User: The target is a DUF971 domain-containing protein from Planctomycetota: MSNAQVTPIELDLDRTRELRIRWSDGVDSVIGLQALREACPCAECRAIREQREQNPLRVVAAVDRPSDLFTVRDAELVGNYALRIVWADGHATGMYDYPLLRSLGSSKSGGSE

The starting design is a 77-residue minibinder: SREMVRRAARNFRRYIKKGKLIQAYNEAMMLAELGLAEEFLRELEKIDDEEVRRLGRNYVKMAIEEERAARAAAAHS

The two are predicted to dock like this:
Amino acid sequence: MSNAQVTPIELDLDRTRELRIRWSDGVDSVIGLQALREACPCAECRAIREQREQNPLRVVAAVDRPSDLFTVRDAELVGNYALRIVWADGHATGMYDYPLLRSLGSSKSGGSE
Amino acid sequence: SREMVRRAARNFRRYIKKGKLIQAYNEAMMLAELGLAEEFLRELEKIDDEEVRRLGRNYVKMAIEEERAARAAAAHS
Repeated sequence: MSNAQVTPIELDLDRTRELRIRWSDGVDSVIGLQALREACPCAECRAIREQREQNPLRVVAAVDRPSDLFTVRDAELVGNYALRIVWADGHATGMYDYPLLRSLGSSKSGGSE
Repeated sequence: SREMVRRAARNFRRYIKKGKLIQAYNEAMMLAELGLAEEFLRELEKIDDEEVRRLGRNYVKMAIEEERAARAAAAHS
């Protein structure tokens, strides 16, 4: 558990299903695209999450989530530190650094043992 | 070396289209380590796919910078 940064050594993005990452420490992560979209770090998405945290009884209807919200149109590596995702609904401001991606993928297969 | 560069360009395109972004970057890094980054970029610019060309320019630049940083770190240690 040293200061060595864990980096992705393999990355496999299924544009309609999930993001899979093999990390340099041998851990495998699987991140569903809905979870990835809901964790978008851009300023707009952070503001939405903060409003939901301040008003936890407010219900945001999931019916406003068409499949384009959770479908990736394009993706690219940014520097050696982040993944940028362009979503099919046009949302393109999400830049996920590797610590964020590592924190999102806590299980090997998207299911429990 | 031309065959190596062409193979890497085919691999890069395939990896990009399959969403294997790190594996695509590793092709660029391999060629940067061999001193073939410019030849690789020229091959990628021939591909009729703007996404592949755009990512090729970005990843070759990243690979050159990372190779340079790795040499500097090795000289320091």

Where do they meet?

Advisor: The site is mostly strand, covering the target's I9 to L13 and D74 to V78, along with nearby residues including P8, R15 and G79. The binder faces it with helices 2 and 4 and the loop before helix 2. All structures and effects on binding here are computed, not measured, and reflect how a structure prediction model judges the interface.

User: Does R54K, in helix 4, reduce the binder's affinity for the target?

Advisor: Yes, predicted affinity decreases. R54 forms a salt bridge with the target's E76, and with lysine the complex cannot be modelled reliably. The charge is the same, so arginine's reach and broad guanidinium group probably matter. The starting design remains the running best.

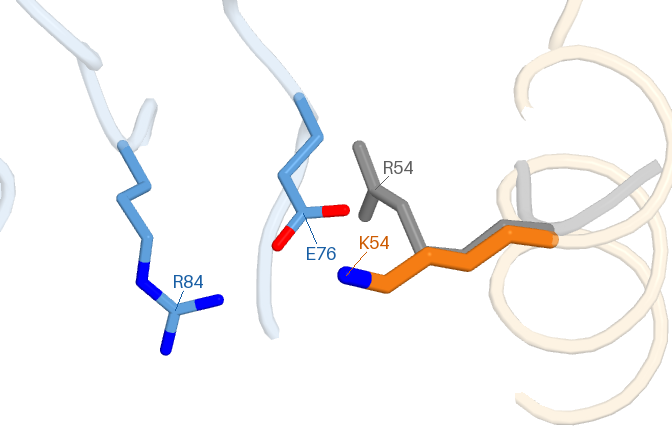
R54K beside the target's E76 and R84, with the old side chain gray, the new one orange and target residues blue. The close-ups each come from a single predicted structure, whose polar contacts are dashed; the text goes by what most predictions agree on, which may be fewer bonds.

User: Can K20S, in the loop, be regarded as beneficial?

Advisor: Yes, it is predicted to help. K20 lies against the target's D12 and forms a salt bridge with it, whereas serine gives D12 a hydrogen bond. A short polar side chain may hold this aspartate with less loss of freedom than a long, flexible one. This variant becomes the running best.

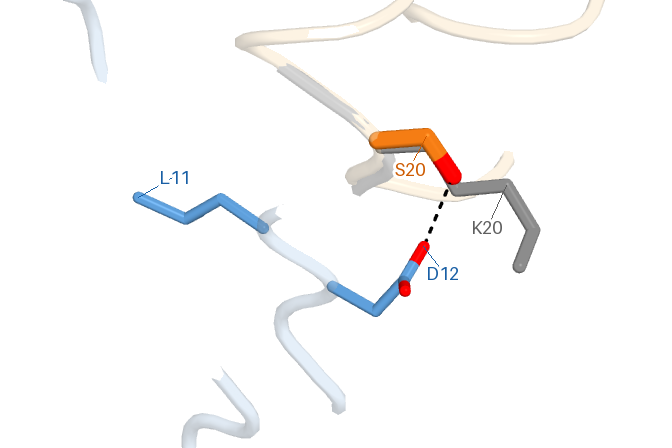
K20S with the target's L11 and D12.

User: Is binding worse or better with Q23N, in helix 2?

Advisor: Much worse, by the prediction. In the running best, Q23 rests on the target's E10 and hydrogen bonds to D12 and the backbone of L11. Asparagine yields no dependable complex, perhaps because the same amide, one carbon shorter, cannot reach those partners. Q23 stays.

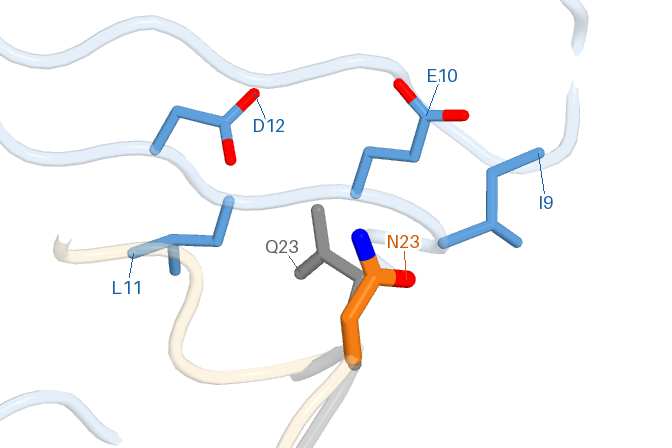
Q23N with the target's I9 to D12.

User: Does Y25E, in the same helix, weaken binding?

Advisor: Yes, predicted affinity falls sharply. Y25 leans on the target's L77, and with glutamate no convincing bound arrangement emerges. A carboxylate is probably a poor replacement for an aromatic ring against leucine, so Y25 is kept.

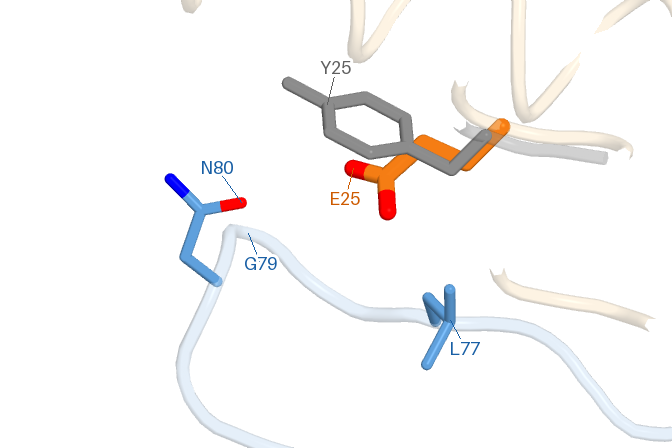
Y25E with the target's L77, G79 and N80.

User: Are L34E in helix 2 and R53K in helix 4 beneficial together?

Advisor: Yes, the pair is predicted to help and joins the running best. Neither position touches the target consistently, before or after, although the binder's M62 gains contact with the target's L77. Any effect looks indirect, and neither substitution can be credited alone.

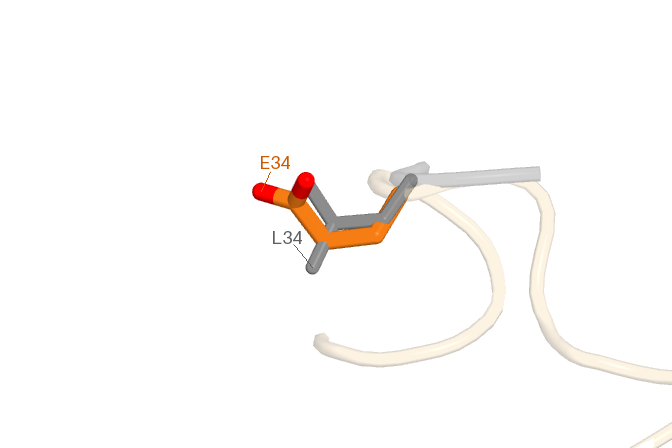
L34E, with no target residue near enough to draw.

User: Is binding worse or better with M29K, in helix 2?

Advisor: Better in the model, so it is carried forward. Neither methionine nor lysine keeps hold of the target here. The binder's L21 picks up contact with the target's E76, but the contacts do not show why.

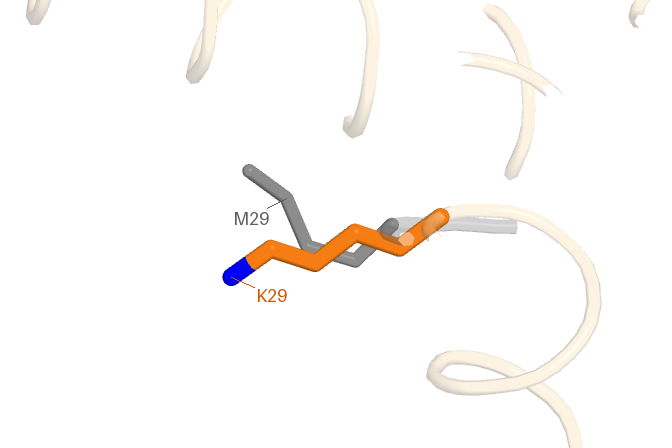
M29K, with no target residue within drawing range.

User: Does Y59K, in helix 4, lower affinity?

Advisor: Yes, a large drop is predicted. Y59 both presses against the target's L77 and hydrogen bonds to its backbone. With lysine the binder's placement becomes uncertain. Lysine can donate a hydrogen bond, but probably cannot replace the ring's broad nonpolar face. Y59 stays.

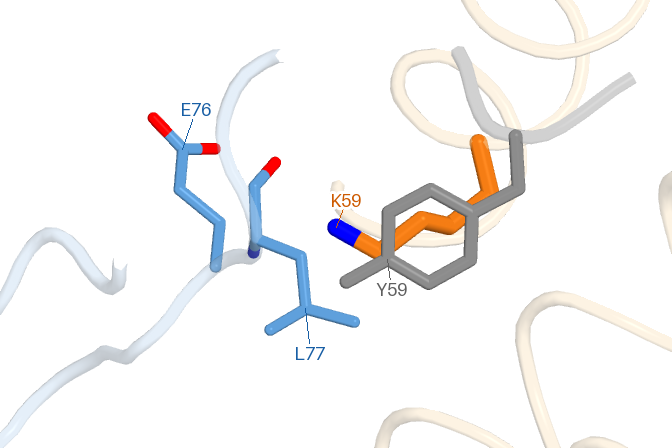
Y59K with the target's E76 and L77.

User: Does R57K, also in helix 4, benefit engagement of the target?

Advisor: No, it is predicted to be inconsequential, and the running best is unchanged. Neither residue makes a lasting contact with the target. The same swap is costly at binder position 54, where arginine has a partner to lose.

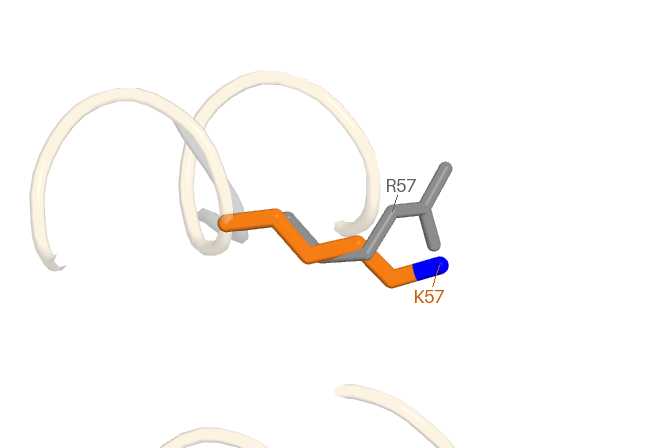
R57K, with no target residue close enough to show.

User: Is binding worse or better with Y25F in helix 2 plus M62Q in helix 4?

Advisor: Worse, as modelled, so neither is kept. Phenylalanine preserves the tyrosine's contact with the target's L77. M62 touches the target's L77 and G79, while glutamine stays against G79 and hydrogen bonds to its backbone but lets go of L77. Less nonpolar cover for that leucine may be the cost, though the missing tyrosine hydroxyl could also contribute.

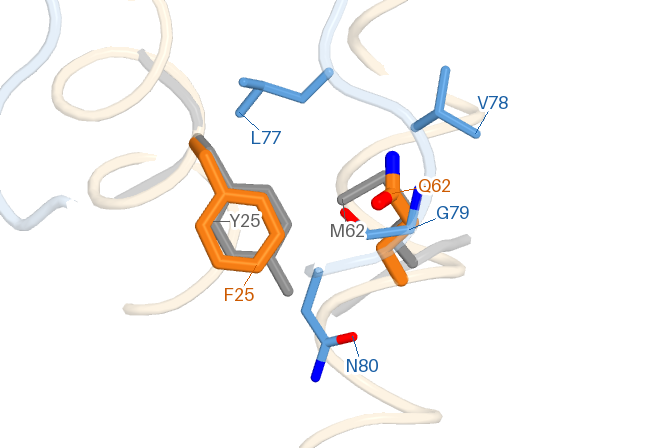
M62Q and Y25F with the target's L77 to N80.

User: Does M62R on its own reduce affinity?

Advisor: Yes, predicted affinity decreases greatly, and M62 stays. Arginine also hydrogen bonds to the backbone of the target's G79, but gives up methionine's packing against L77 and G79. The binder's Y25 loses L77 too. As with glutamine, a polar bond apparently fails to make up for lost nonpolar contact.

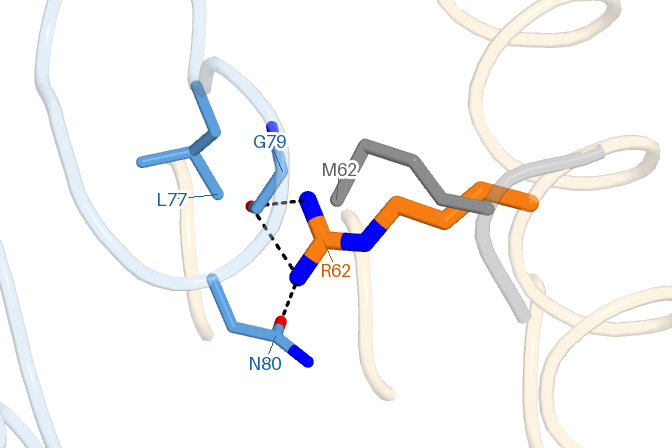
M62R with the target's L77, G79 and N80.

User: Can S20V, back in the loop, be considered beneficial?

Advisor: No, it is predicted to be very detrimental. Valine lacks serine's hydroxyl, so the hydrogen bond to the target's D12 gives way to a faint brush with L11 and D12. The binder's L21, I22 and Q23 each lose contact as well, while helix 4 gains some with the target's D74 and E76, suggesting that the binder shifts. Small size alone seems insufficient, and S20 is retained.

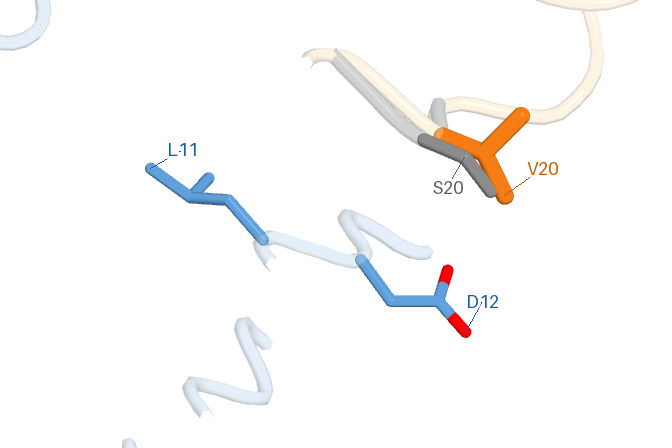
S20V with the target's L11 and D12.

User: Is binding worse or better with I22F, in helix 2?

Advisor: Far worse, according to the prediction. I22 nestles against the target's P8 to L11 and L77, linking both stretches of the site. Phenylalanine keeps these except E10, but the binder's Q23 loses E10 and its bond to the L11 backbone. On the target's E76, the binder's L55 and N58 gain contact as L21 loses it. The ring probably fits poorly and displaces its neighbours, so I22 stays.

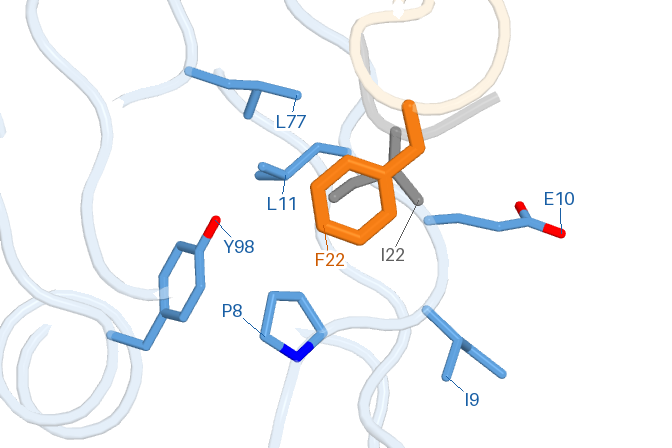
I22F with the target's P8 to L11, L77 and Y98.

User: Do I22T and N26D, both in helix 2, weaken binding?

Advisor: Yes, a steep loss is predicted, with no trustworthy model of the complex. Threonine is smaller and more polar than the closely fitted isoleucine. N26 only grazes the target's I9, but aspartate would add negative charge near an acidic site. Either could be responsible, and both are dropped.

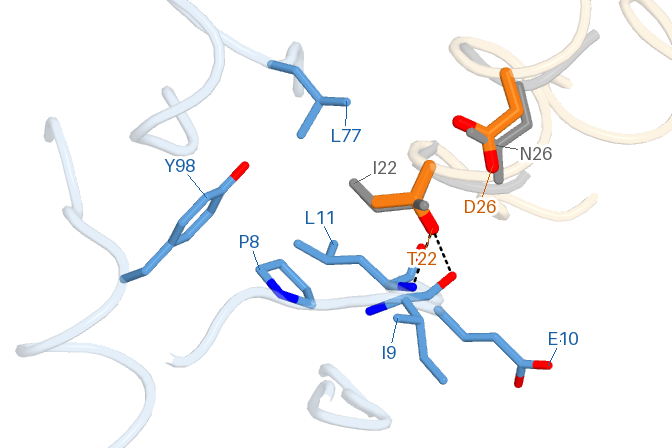
I22T and N26D with the target's P8 to L11, L77 and Y98.

User: Is I22L with M62K beneficial?

Advisor: No, the pair is predicted to be strongly detrimental and is set aside. The binder finds no well-defined position on the target. Leucine branches differently from isoleucine, and lysine brings charge to where methionine meets the target's L77 and G79. Since M62R does badly alone, leucine cannot be singled out.

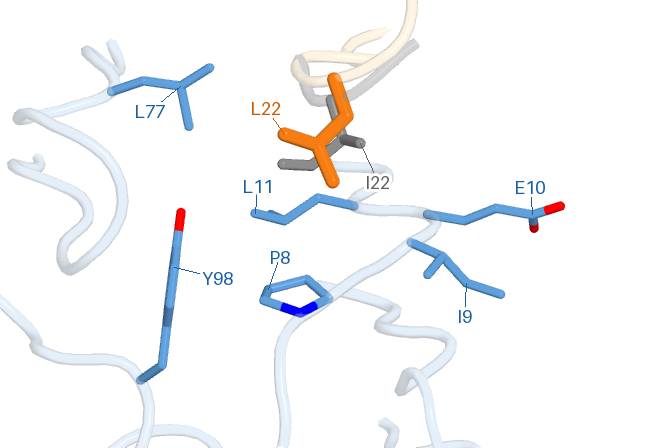
I22L with the target's P8 to L11, L77 and Y98.

User: Is binding worse or better with N11R in helix 1 and N58K in helix 4?

Advisor: Better in the prediction, and both enter the running best. Binder position 11 has no regular target contact either way. N58 hardly reaches the target's E76, whereas lysine lies along it, forms a salt bridge with it and hydrogen bonds to the L77 backbone. The binder's R54 also gains a salt bridge to the target's D74. A long cation suits this acidic patch, making K58 the likelier contributor, though it is not tested alone.

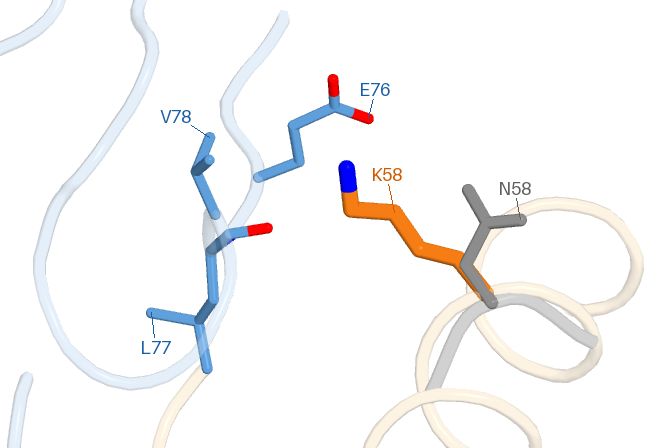
N58K with the target's E76, L77 and V78.

User: Do K18F in helix 1 and L55M in helix 4 reduce affinity?

Advisor: Yes, computed affinity falls a long way, and neither is adopted. Binder position 18 just skims the target's L13 with either residue. L55 lightly touches the target's A75 and E76, while methionine settles against E76 and the binder's L21 loses that contact. The binder's E66 gains a hydrogen bond to the target's N80. These modest changes do not explain so large a loss.

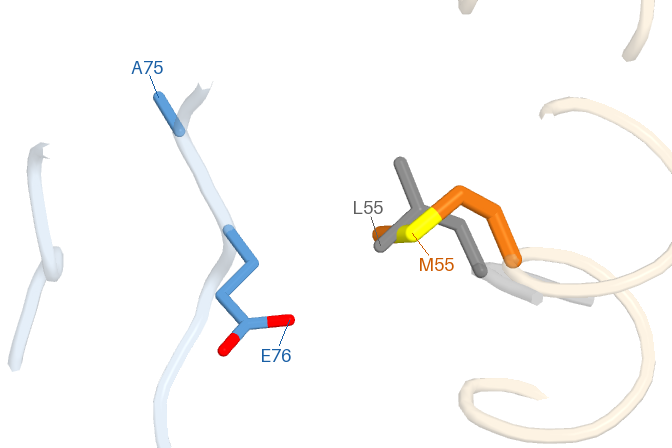
L55M with the target's A75 and E76.

User: Does Q23E help the binder engage the target?

Advisor: No, it is predicted to do great harm, leaving no credible bound structure. Glutamate has glutamine's length but lacks the amide that can donate hydrogen bonds to the target's D12 and L11 backbone, and it puts negative charge beside E10 and D12. Taken with Q23N, this suggests that both reach and donor chemistry matter. Q23 is kept.

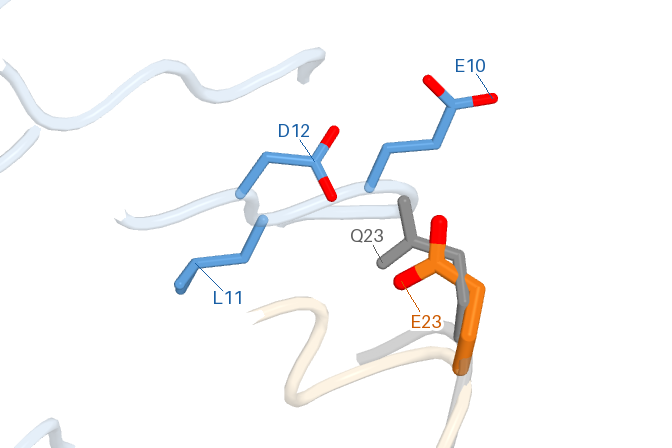
Q23E with the target's E10, L11 and D12.

User: Is binding worse or better with L55N?

Advisor: Worse, as computed, so L55 remains. Like leucine, asparagine makes only glancing contact with the target's A75 and E76, now also with D74, but the binder's R54 loses its salt bridge to E76. Leucine may help position that neighbouring arginine.

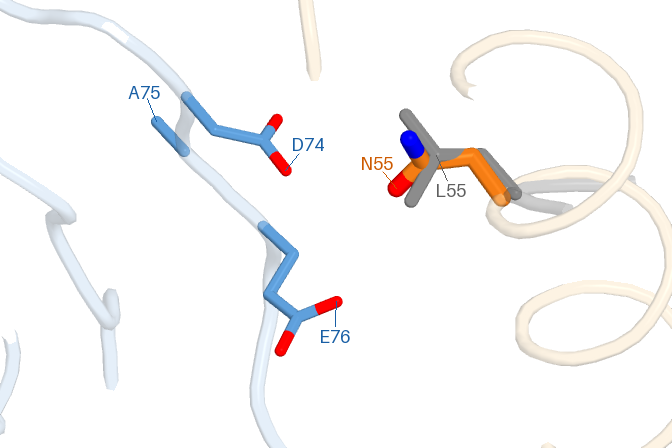
L55N with the target's D74, A75 and E76.

User: Which design comes out best overall, and what does this target want?

Advisor: The best carries N11R, K20S, M29K, L34E, R53K and N58K: SREMVRRAARRFRRYIKKGSLIQAYNEAKMLAEEGLAEEFLRELEKIDDEEVKRLGRKYVKMAIEEERAARAAAAHS

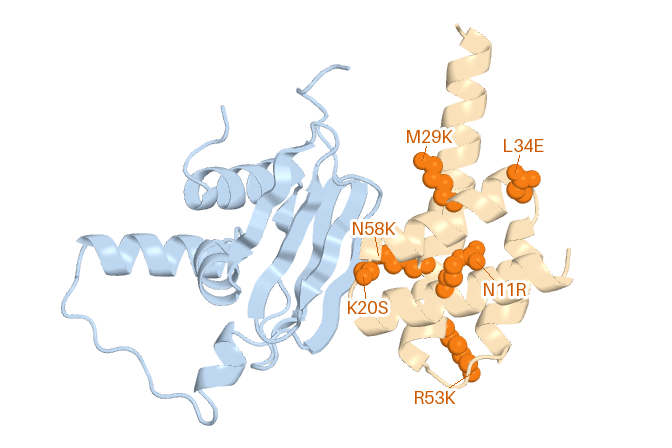
The final complex, with the target pale blue, the binder pale orange and side chains that differ from the start as orange spheres.

Its interface is modelled with confidence, and its predicted binding is far better than the starting design's.

The predictions favor a nonpolar centre around the target's L77, made of the binder's L21, I22, Y25 and Y59, with M62 alongside at the target's G79. Isoleucine at 22 and the tyrosines at 25 and 59 are worth keeping. Along the target's L11 to L13, they favor hydrogen bonds from the binder's G19 and L21 backbone, a small hydroxyl side chain at 20 and glutamine at 23. Opposite the target's D74 and E76, they favor long cations, arginine at 54 and probably lysine at 58, with leucine retained at 55. The binder's E51 pairs with the target's R15, but its importance is untested.

They argue against charge at binder positions 25, 59 and 62, a bulky ring at 22, valine at 20, and a shorter or acidic side chain at 23. Even swaps that look conservative can be costly in the model when a side chain has a specific partner on the target.